# Fitting an antibody to the copper chaperone CopZ

How does a protein grip a surface crowded with carboxylates? The site considered here, on the copper chaperone CopZ, includes a glutamate-rich helix, a second, polar helix and the loops beside them. Such groups are comfortable in water, and a binder must compensate for any water it takes from them.

The target sequence: MNKMTLNVQGMSCDHCVHSIEGNVGDLNGVNHVKVHLSDENVEVSFDPSKVDLKEITEVIEEQGYEVA

The starting antibody Fv: VH: EVQLLESGGGLVQPGGSLRLSCAASGFTFSDYEMSWVRQAPGKGLEWVSSISKYRGRTYYADSVKGRFTISRDNSKNTLYLQMNSLRAEDTAVYYCARAQRIRGQPGLDMDVWGQGTTVTVSS VL: QAVLTQPASLSASPGASASLTCTLRSGFSVGDFVIYWYQQKPGSPPQYLLRYFTDSNKQQGSGVPSRFSGSKDASANAGILLISGLQSEDEADYYCMIILSVSQVFGGGTKLTVL

Modelled complex:
């Protein structure tokens, strides 16, 4: 189980929180996701045998945000 | 020249199936997300489905979920839409569009559209 | 209730300006969304015009004349497409769109008549 904190730019509202937490959390293998708006980051816990960081990053970017 | 060309439309009875194709040229197909958008006669645009560039994740409008399947073959530069259990309300022109993410900004540009292929579902 | 509402039609004279609105439903704030605009002429596919988030975060589509511009009216909770110096070829249907989660949500479209 991997735990990562991703720096994410462009998150400016509560809508961003629900969109990211919902869509990342729906990925098979993601156990926990938490958006910290004020810190501009996203915490994720995931099973690396089911999902990788590139896929999590792409899902966040598909919502319109940039992962640094 | 960047081009998208849809094919596979036609007349089908309710409950039938069709497979649409969208041939891409003039760009690196695997670098882009792809979408299907439809337009019923005399109506507005309705998003149908999208597929990601990495690992082929798929997304569907509620109106088609469970009946339609989007897929891509990057080796053939081709996008597909398998449409099953067709209904009269699926009658529309179906467009494929490529999508481009914007660096450092929220959003998704659908900057290139095909000419569309017509699907008519009629008893 | 529709997420995006556009007036069904709008008319304006050649050389004048047209202001097309795209109003978000109560519960959504226009400031939170990138507003995309598409033009569609009869018998043709839609064409991307522009997007607008803020004055510092916007983009004109390739080959789109500068007389097309985007903005927002926060008091009306609406995105705005302004077309100045109207020409007869601007007669078309105009659609706004937002990305809501992974879904693309279109407005119902506005038919602009130039007469």

Every gain, loss and unchanged result described here is a computational estimate, and the structures too are modelled rather than measured. The prefixes H: and L: mark the antibody's heavy and light chains, unprefixed residues belong to CopZ, and numbering runs sequentially along each chain.

At the start, CDR-H2 lies along the acidic stretch from D52 to E62, CDR-H3 reaches from E61 to E66, and the light chain meets C13, H15 and N23. Each mutant is made from the best design so far, the incumbent, and compared with it.

## H:Y54S

What happens when this CDR-H2 tyrosine becomes serine? Predicted affinity falls. The tyrosine rests against D52, K54 and E55, hydrogen-bonds to D52, and bonds through its backbone to E58. The mutant cannot be placed reliably on CopZ, so the missing ring is only a plausible explanation.

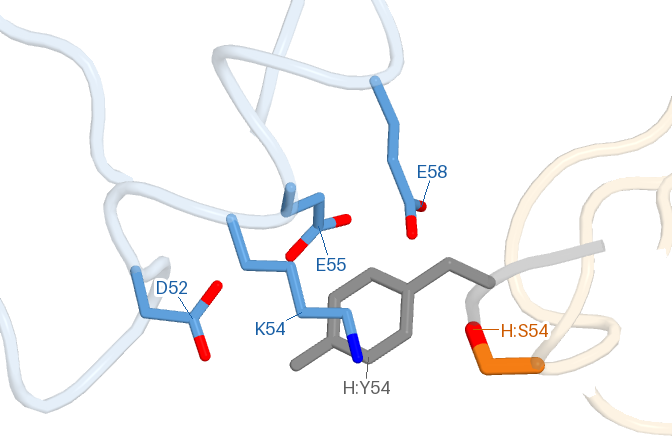
H:Y54S beside D52, K54, E55 and E58, with the old side chain gray, the new one orange and target residues blue. Each close-up shows one of several predicted models, with close polar atoms joined by dashes; a bond that most other predictions lack is treated as absent in the text.

## H:R57K

Are arginine and lysine interchangeable at this CDR-H2 position? The lysine mutant comes out behind in the prediction. Arginine lies against E55 and V59 and forms salt bridges with E55, E58 and E62. The mutant's pose is uncertain, but a compact ammonium group probably cannot span those carboxylates as a broad guanidinium does.

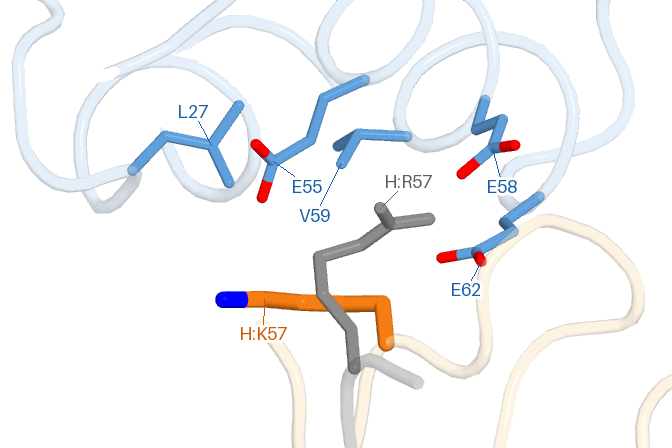
H:R57K with target residues E55, E58, V59 and E62.

## L:Q104R

What does arginine do in place of a CDR-L3 glutamine? Predicted affinity rises sharply, and this mutant becomes the incumbent. Glutamine has no lasting contact with CopZ, whereas arginine hydrogen-bonds to the backbone of E62. Its reach and positive charge presumably suit this acidic neighborhood.

The interface also shifts elsewhere. H:R103 settles against V67 and A68, and L:R51 gains a salt bridge with E66. Meanwhile H:R101 loses its bond to the E61 backbone and its packing against E62, and H:G104 loses its backbone bond to E66. The benefit may therefore extend beyond the new hydrogen bond.

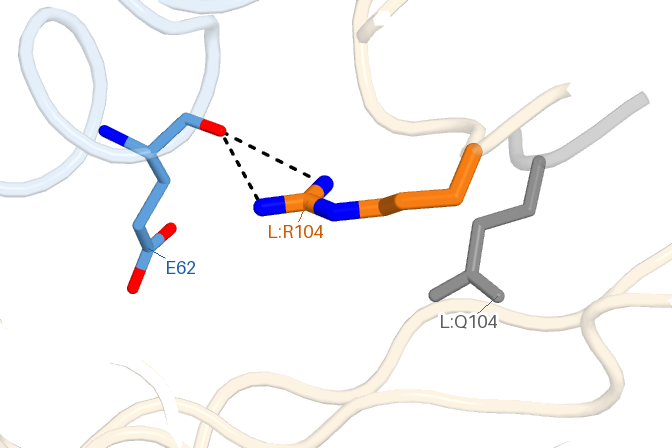
L:Q104R with target residue E62.

## L:S101T

How much does an extra methyl group matter in CDR-L3? The mutation is computed to be strongly unfavorable. Serine hydrogen-bonds to N23, while threonine loses that bond and merely grazes S19, E62 and Q63. Branching may keep the hydroxyl from pointing toward its partner.

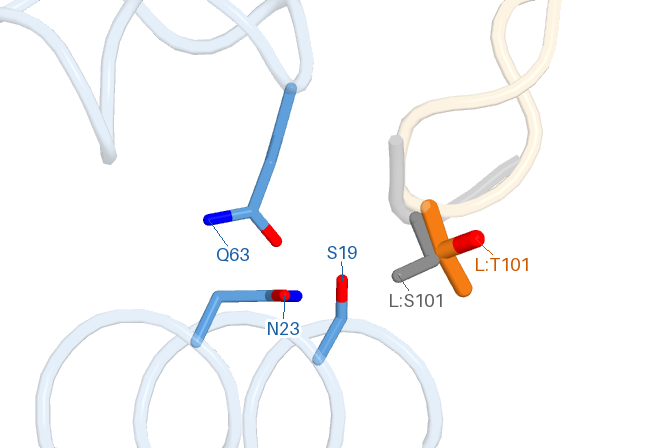
L:S101T with target residues S19, N23 and Q63.

## H:R55H

What if histidine replaces this CDR-H2 arginine? The mutant is a poorer predicted binder. Salt bridges with D52 and E55 give way to packing against K54 and E55 and a hydrogen bond to E58. Next door, H:Y54 lets go of D52 and E55 and leans on E58, while H:E33 comes up against E62. A shorter, mostly neutral side chain seems a poor exchange for charge pairing.

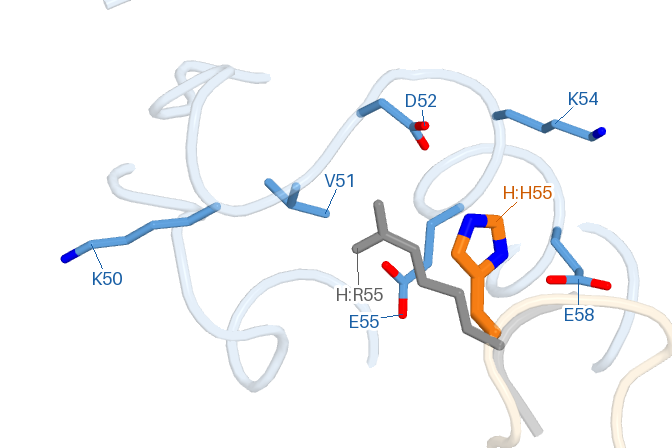
H:R55H with target residues D52, K54, E55 and E58.

## L:S101L

How does leucine fare in place of the CDR-L3 serine? It comes out far behind in the prediction. Leucine has no hydroxyl to offer N23, and no dependable binding arrangement emerges. Taken with threonine, this suggests little tolerance for added bulk.

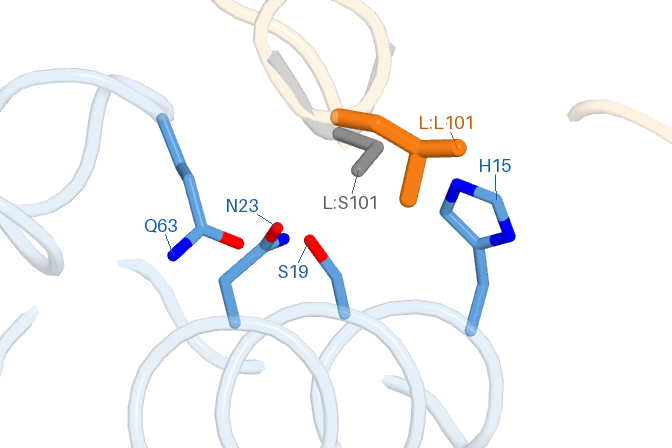
L:S101L with target residues H15, S19, N23 and Q63.

## H:P106I

What follows when a CDR-H3 proline becomes isoleucine? The mutant comes out ahead in the prediction, so the incumbent now carries L:Q104R + H:P106I. Proline only brushes E66, and isoleucine only brushes G64 and E66. Elsewhere, H:R101 regains its packing against E62, while L:R51 loses its bridge to E66. Removing proline's ring may let the loop settle differently, but the contacts do not clearly explain the gain.

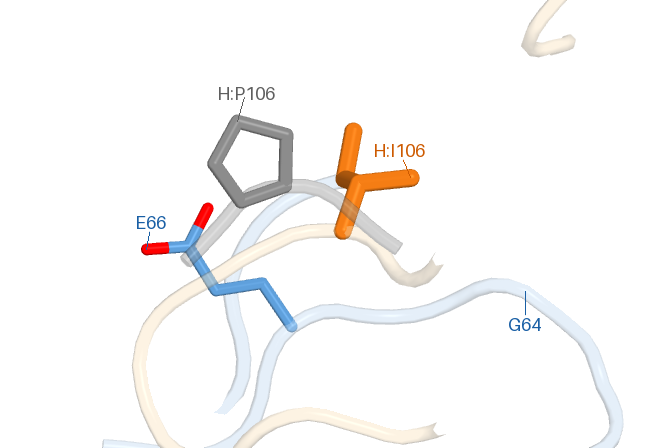
H:P106I with target residues G64 and E66.

## H:R103E

What is the effect of reversing a charge in CDR-H3? Predicted affinity falls. Arginine lies along T57, V67 and A68 and forms a salt bridge with E61, whereas glutamate keeps only a glancing contact with E61. Repulsion between the carboxylates and the lost packing probably both contribute.

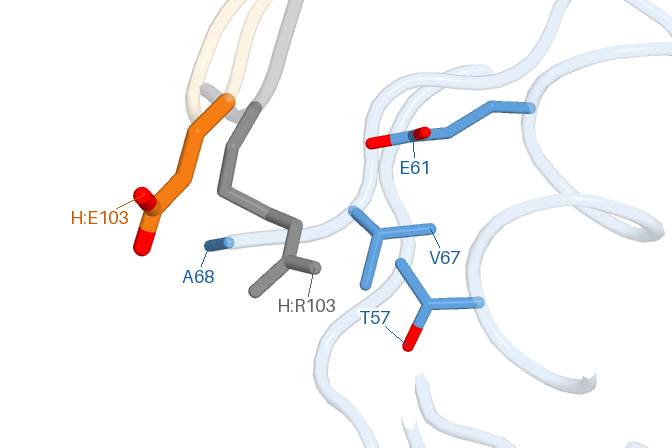
H:R103E with target residues T57, E61, V67 and A68.

## H:Y54P

How does CDR-H2 respond to proline in place of tyrosine? The mutant is far inferior by the score. Its placement is unreliable, so any explanation rests on chemistry. Proline lacks the aromatic ring that covers D52, K54 and E55, and its constrained backbone, with no amide hydrogen, could disturb the bond to E58.

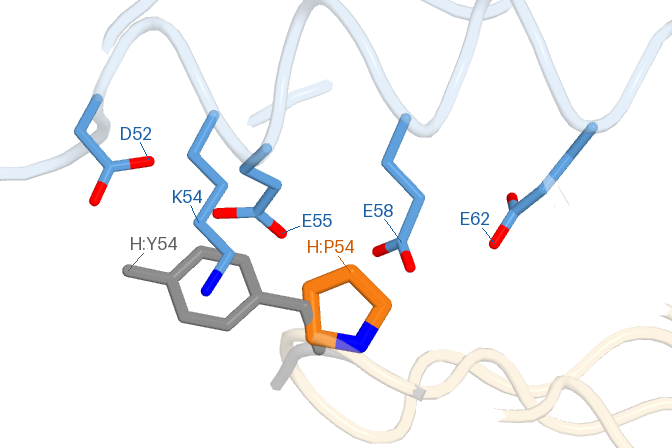
H:Y54P laid onto the earlier design's pose, with target residues D52, K54, E55 and E58.

## L:F53L

What changes when a CDR-L2 phenylalanine becomes leucine? Predicted affinity stays about level, and the incumbent is kept. Phenylalanine touches G10, while leucine makes no persistent contact with CopZ. That contact apparently contributes little.

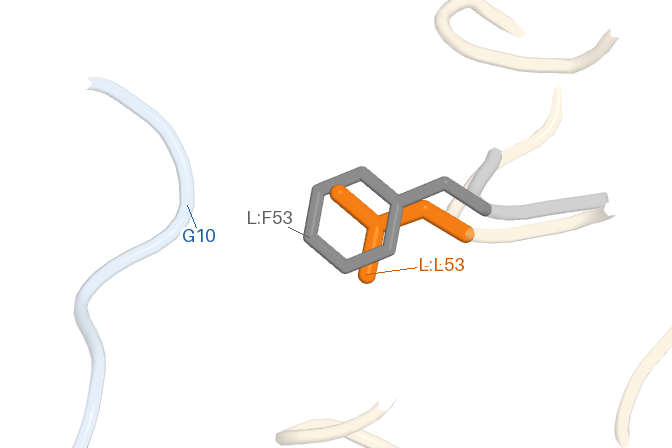
L:F53L with target residue G10.

## L:V102T

What about trading a CDR-L3 valine for the similarly shaped threonine? The prediction is essentially a tie, so valine stays. Both side chains just skim N23 and Q63, and the new hydroxyl seems to find no useful partner.

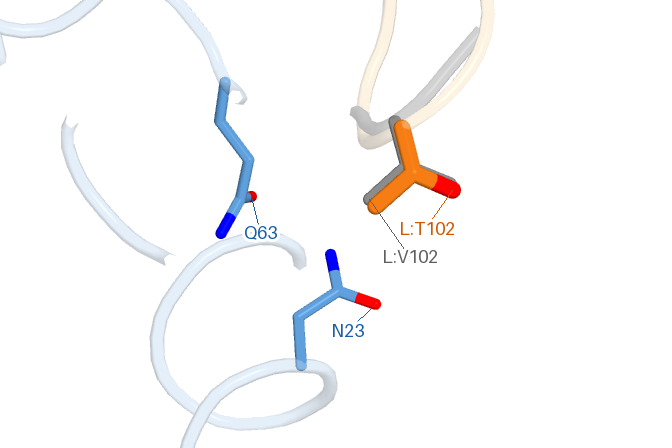
L:V102T with target residues N23 and Q63.

## H:R55K

How does lysine compare with arginine at this CDR-H2 position? The mutation is computed to be roughly neutral and is not carried forward. In the incumbent, arginine bridges to D52 and E55 and hydrogen-bonds to the K50 backbone. Lysine retains only the packing and salt bridge with E55. Since histidine loses that bridge and falls behind, a positive charge near E55 looks like the feature that matters.

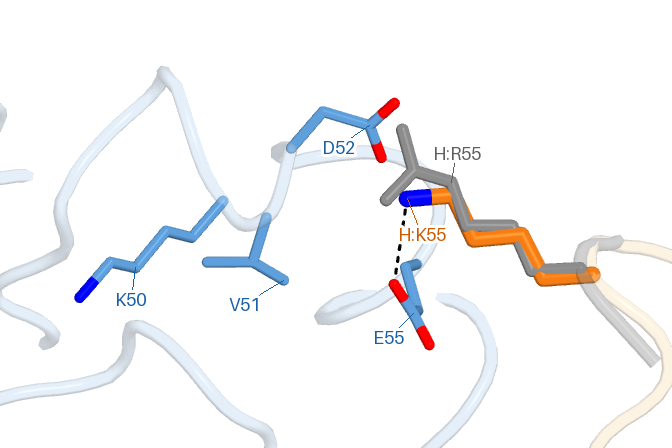
H:R55K with target residues K50, D52 and E55.

## L:S101D

What does aspartate do in the CDR-L3 serine's place? It makes a poorer predicted binder. The incumbent's serine hydrogen-bonds to S19 and N23, and so does aspartate, so the contacts alone do not explain the drop. Partly burying a negative charge against an acidic protein may be the cost.

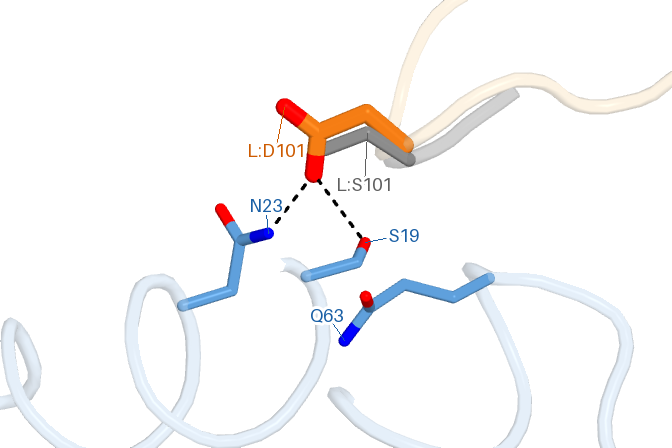
L:S101D with target residues S19, N23 and Q63.

## H:Y54S on the current incumbent

How does this serine mutation behave with L:Q104R + H:P106I in place? Predicted affinity falls again. Serine holds no stable contact where tyrosine engages D52, K54, E55 and E58, and H:R57 also loses its packing against E55. The ring may help position its neighbor as well as cover the target.

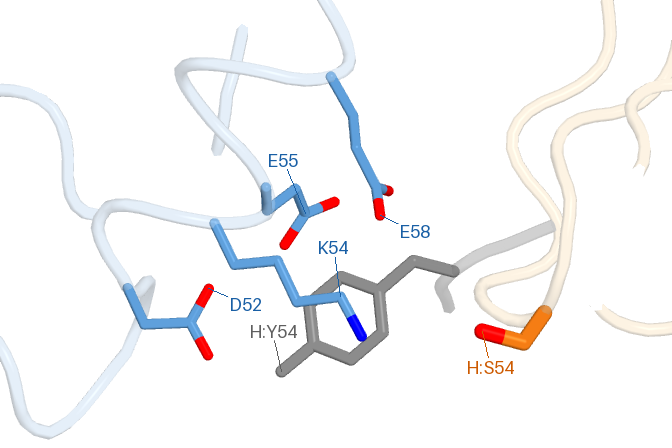
H:Y54S with target residues D52, K54, E55 and E58.

## H:R101V

What happens when valine replaces this CDR-H3 arginine? Predicted affinity falls steeply. Arginine lies against E61 and E62, but valine reaches only E61. In addition, H:R103 loses its salt bridge with E61 and its hold on V67 and A68. This suggests that H:R101 supports the arrangement of the wider loop.

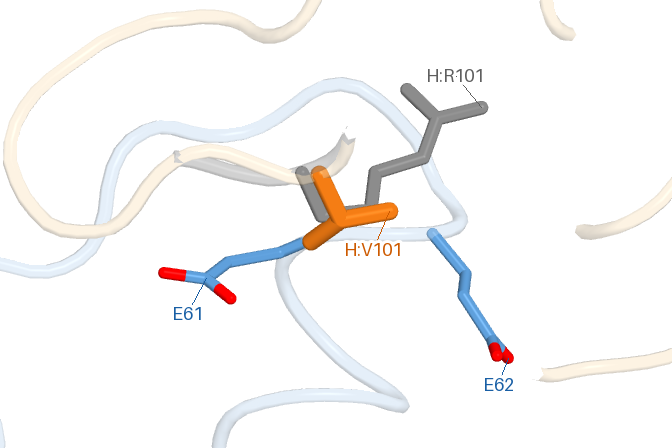
H:R101V with target residues E61 and E62.

## H:Y54R

What does arginine do in place of the CDR-H2 tyrosine? The mutation is computed to be highly unfavorable. Although tyrosine's partners include the acidic D52, E55 and E58, the mutant finds no trustworthy pose. Alongside serine and proline, this suggests that the position depends on tyrosine's flat ring and hydroxyl, for which positive charge is no substitute.

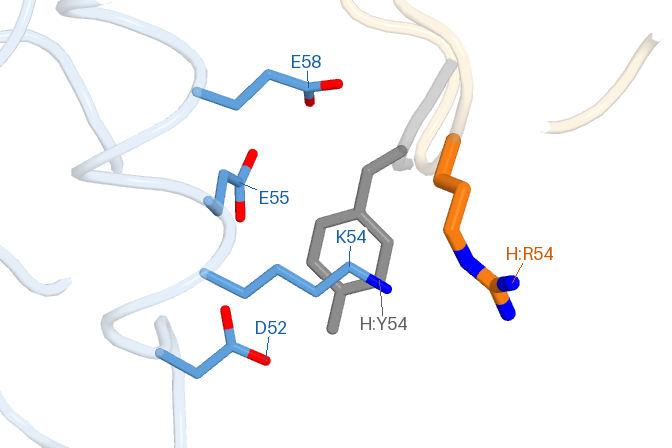
H:Y54R laid onto the earlier design's pose, with target residues D52, K54, E55 and E58.

## The resulting design

The best design overall carries L:Q104R + H:P106I. It is a far better predicted binder than the starting Fv, and its interface is modelled with confidence.

Its sequence: VH: EVQLLESGGGLVQPGGSLRLSCAASGFTFSDYEMSWVRQAPGKGLEWVSSISKYRGRTYYADSVKGRFTISRDNSKNTLYLQMNSLRAEDTAVYYCARAQRIRGQIGLDMDVWGQGTTVTVSS VL: QAVLTQPASLSASPGASASLTCTLRSGFSVGDFVIYWYQQKPGSPPQYLLRYFTDSNKQQGSGVPSRFSGSKDASANAGILLISGLQSEDEADYYCMIILSVSRVFGGGTKLTVL

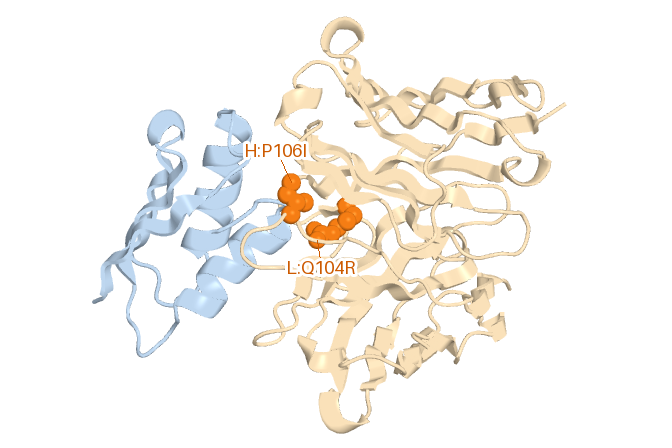
The whole final complex, with CopZ pale blue, the antibody pale orange and the side chains that differ from the start as orange spheres.

## What CopZ wants from a binder

The predictions favor well-placed positive side chains along the acidic helix. Arginine is preferred to lysine at H:57, facing E55, E58 and E62, while either serves at H:55. Arginines are also favored at H:101 and H:103 around E61, and especially at L:104, which reaches the E62 backbone.

Shape counts as well as charge. The predictions favor tyrosine at H:54, across D52, K54 and E55, and a small, neutral serine at L:101, bonding to S19 and N23. Isoleucine is preferred to proline at H:106 despite little direct contact, while L:53 and L:102 tolerate the conservative mutations tried.

The changes to avoid, by these predictions, are giving up the ring at H:54, adding bulk or negative charge at L:101, and removing or reversing the positive charges that face the glutamates.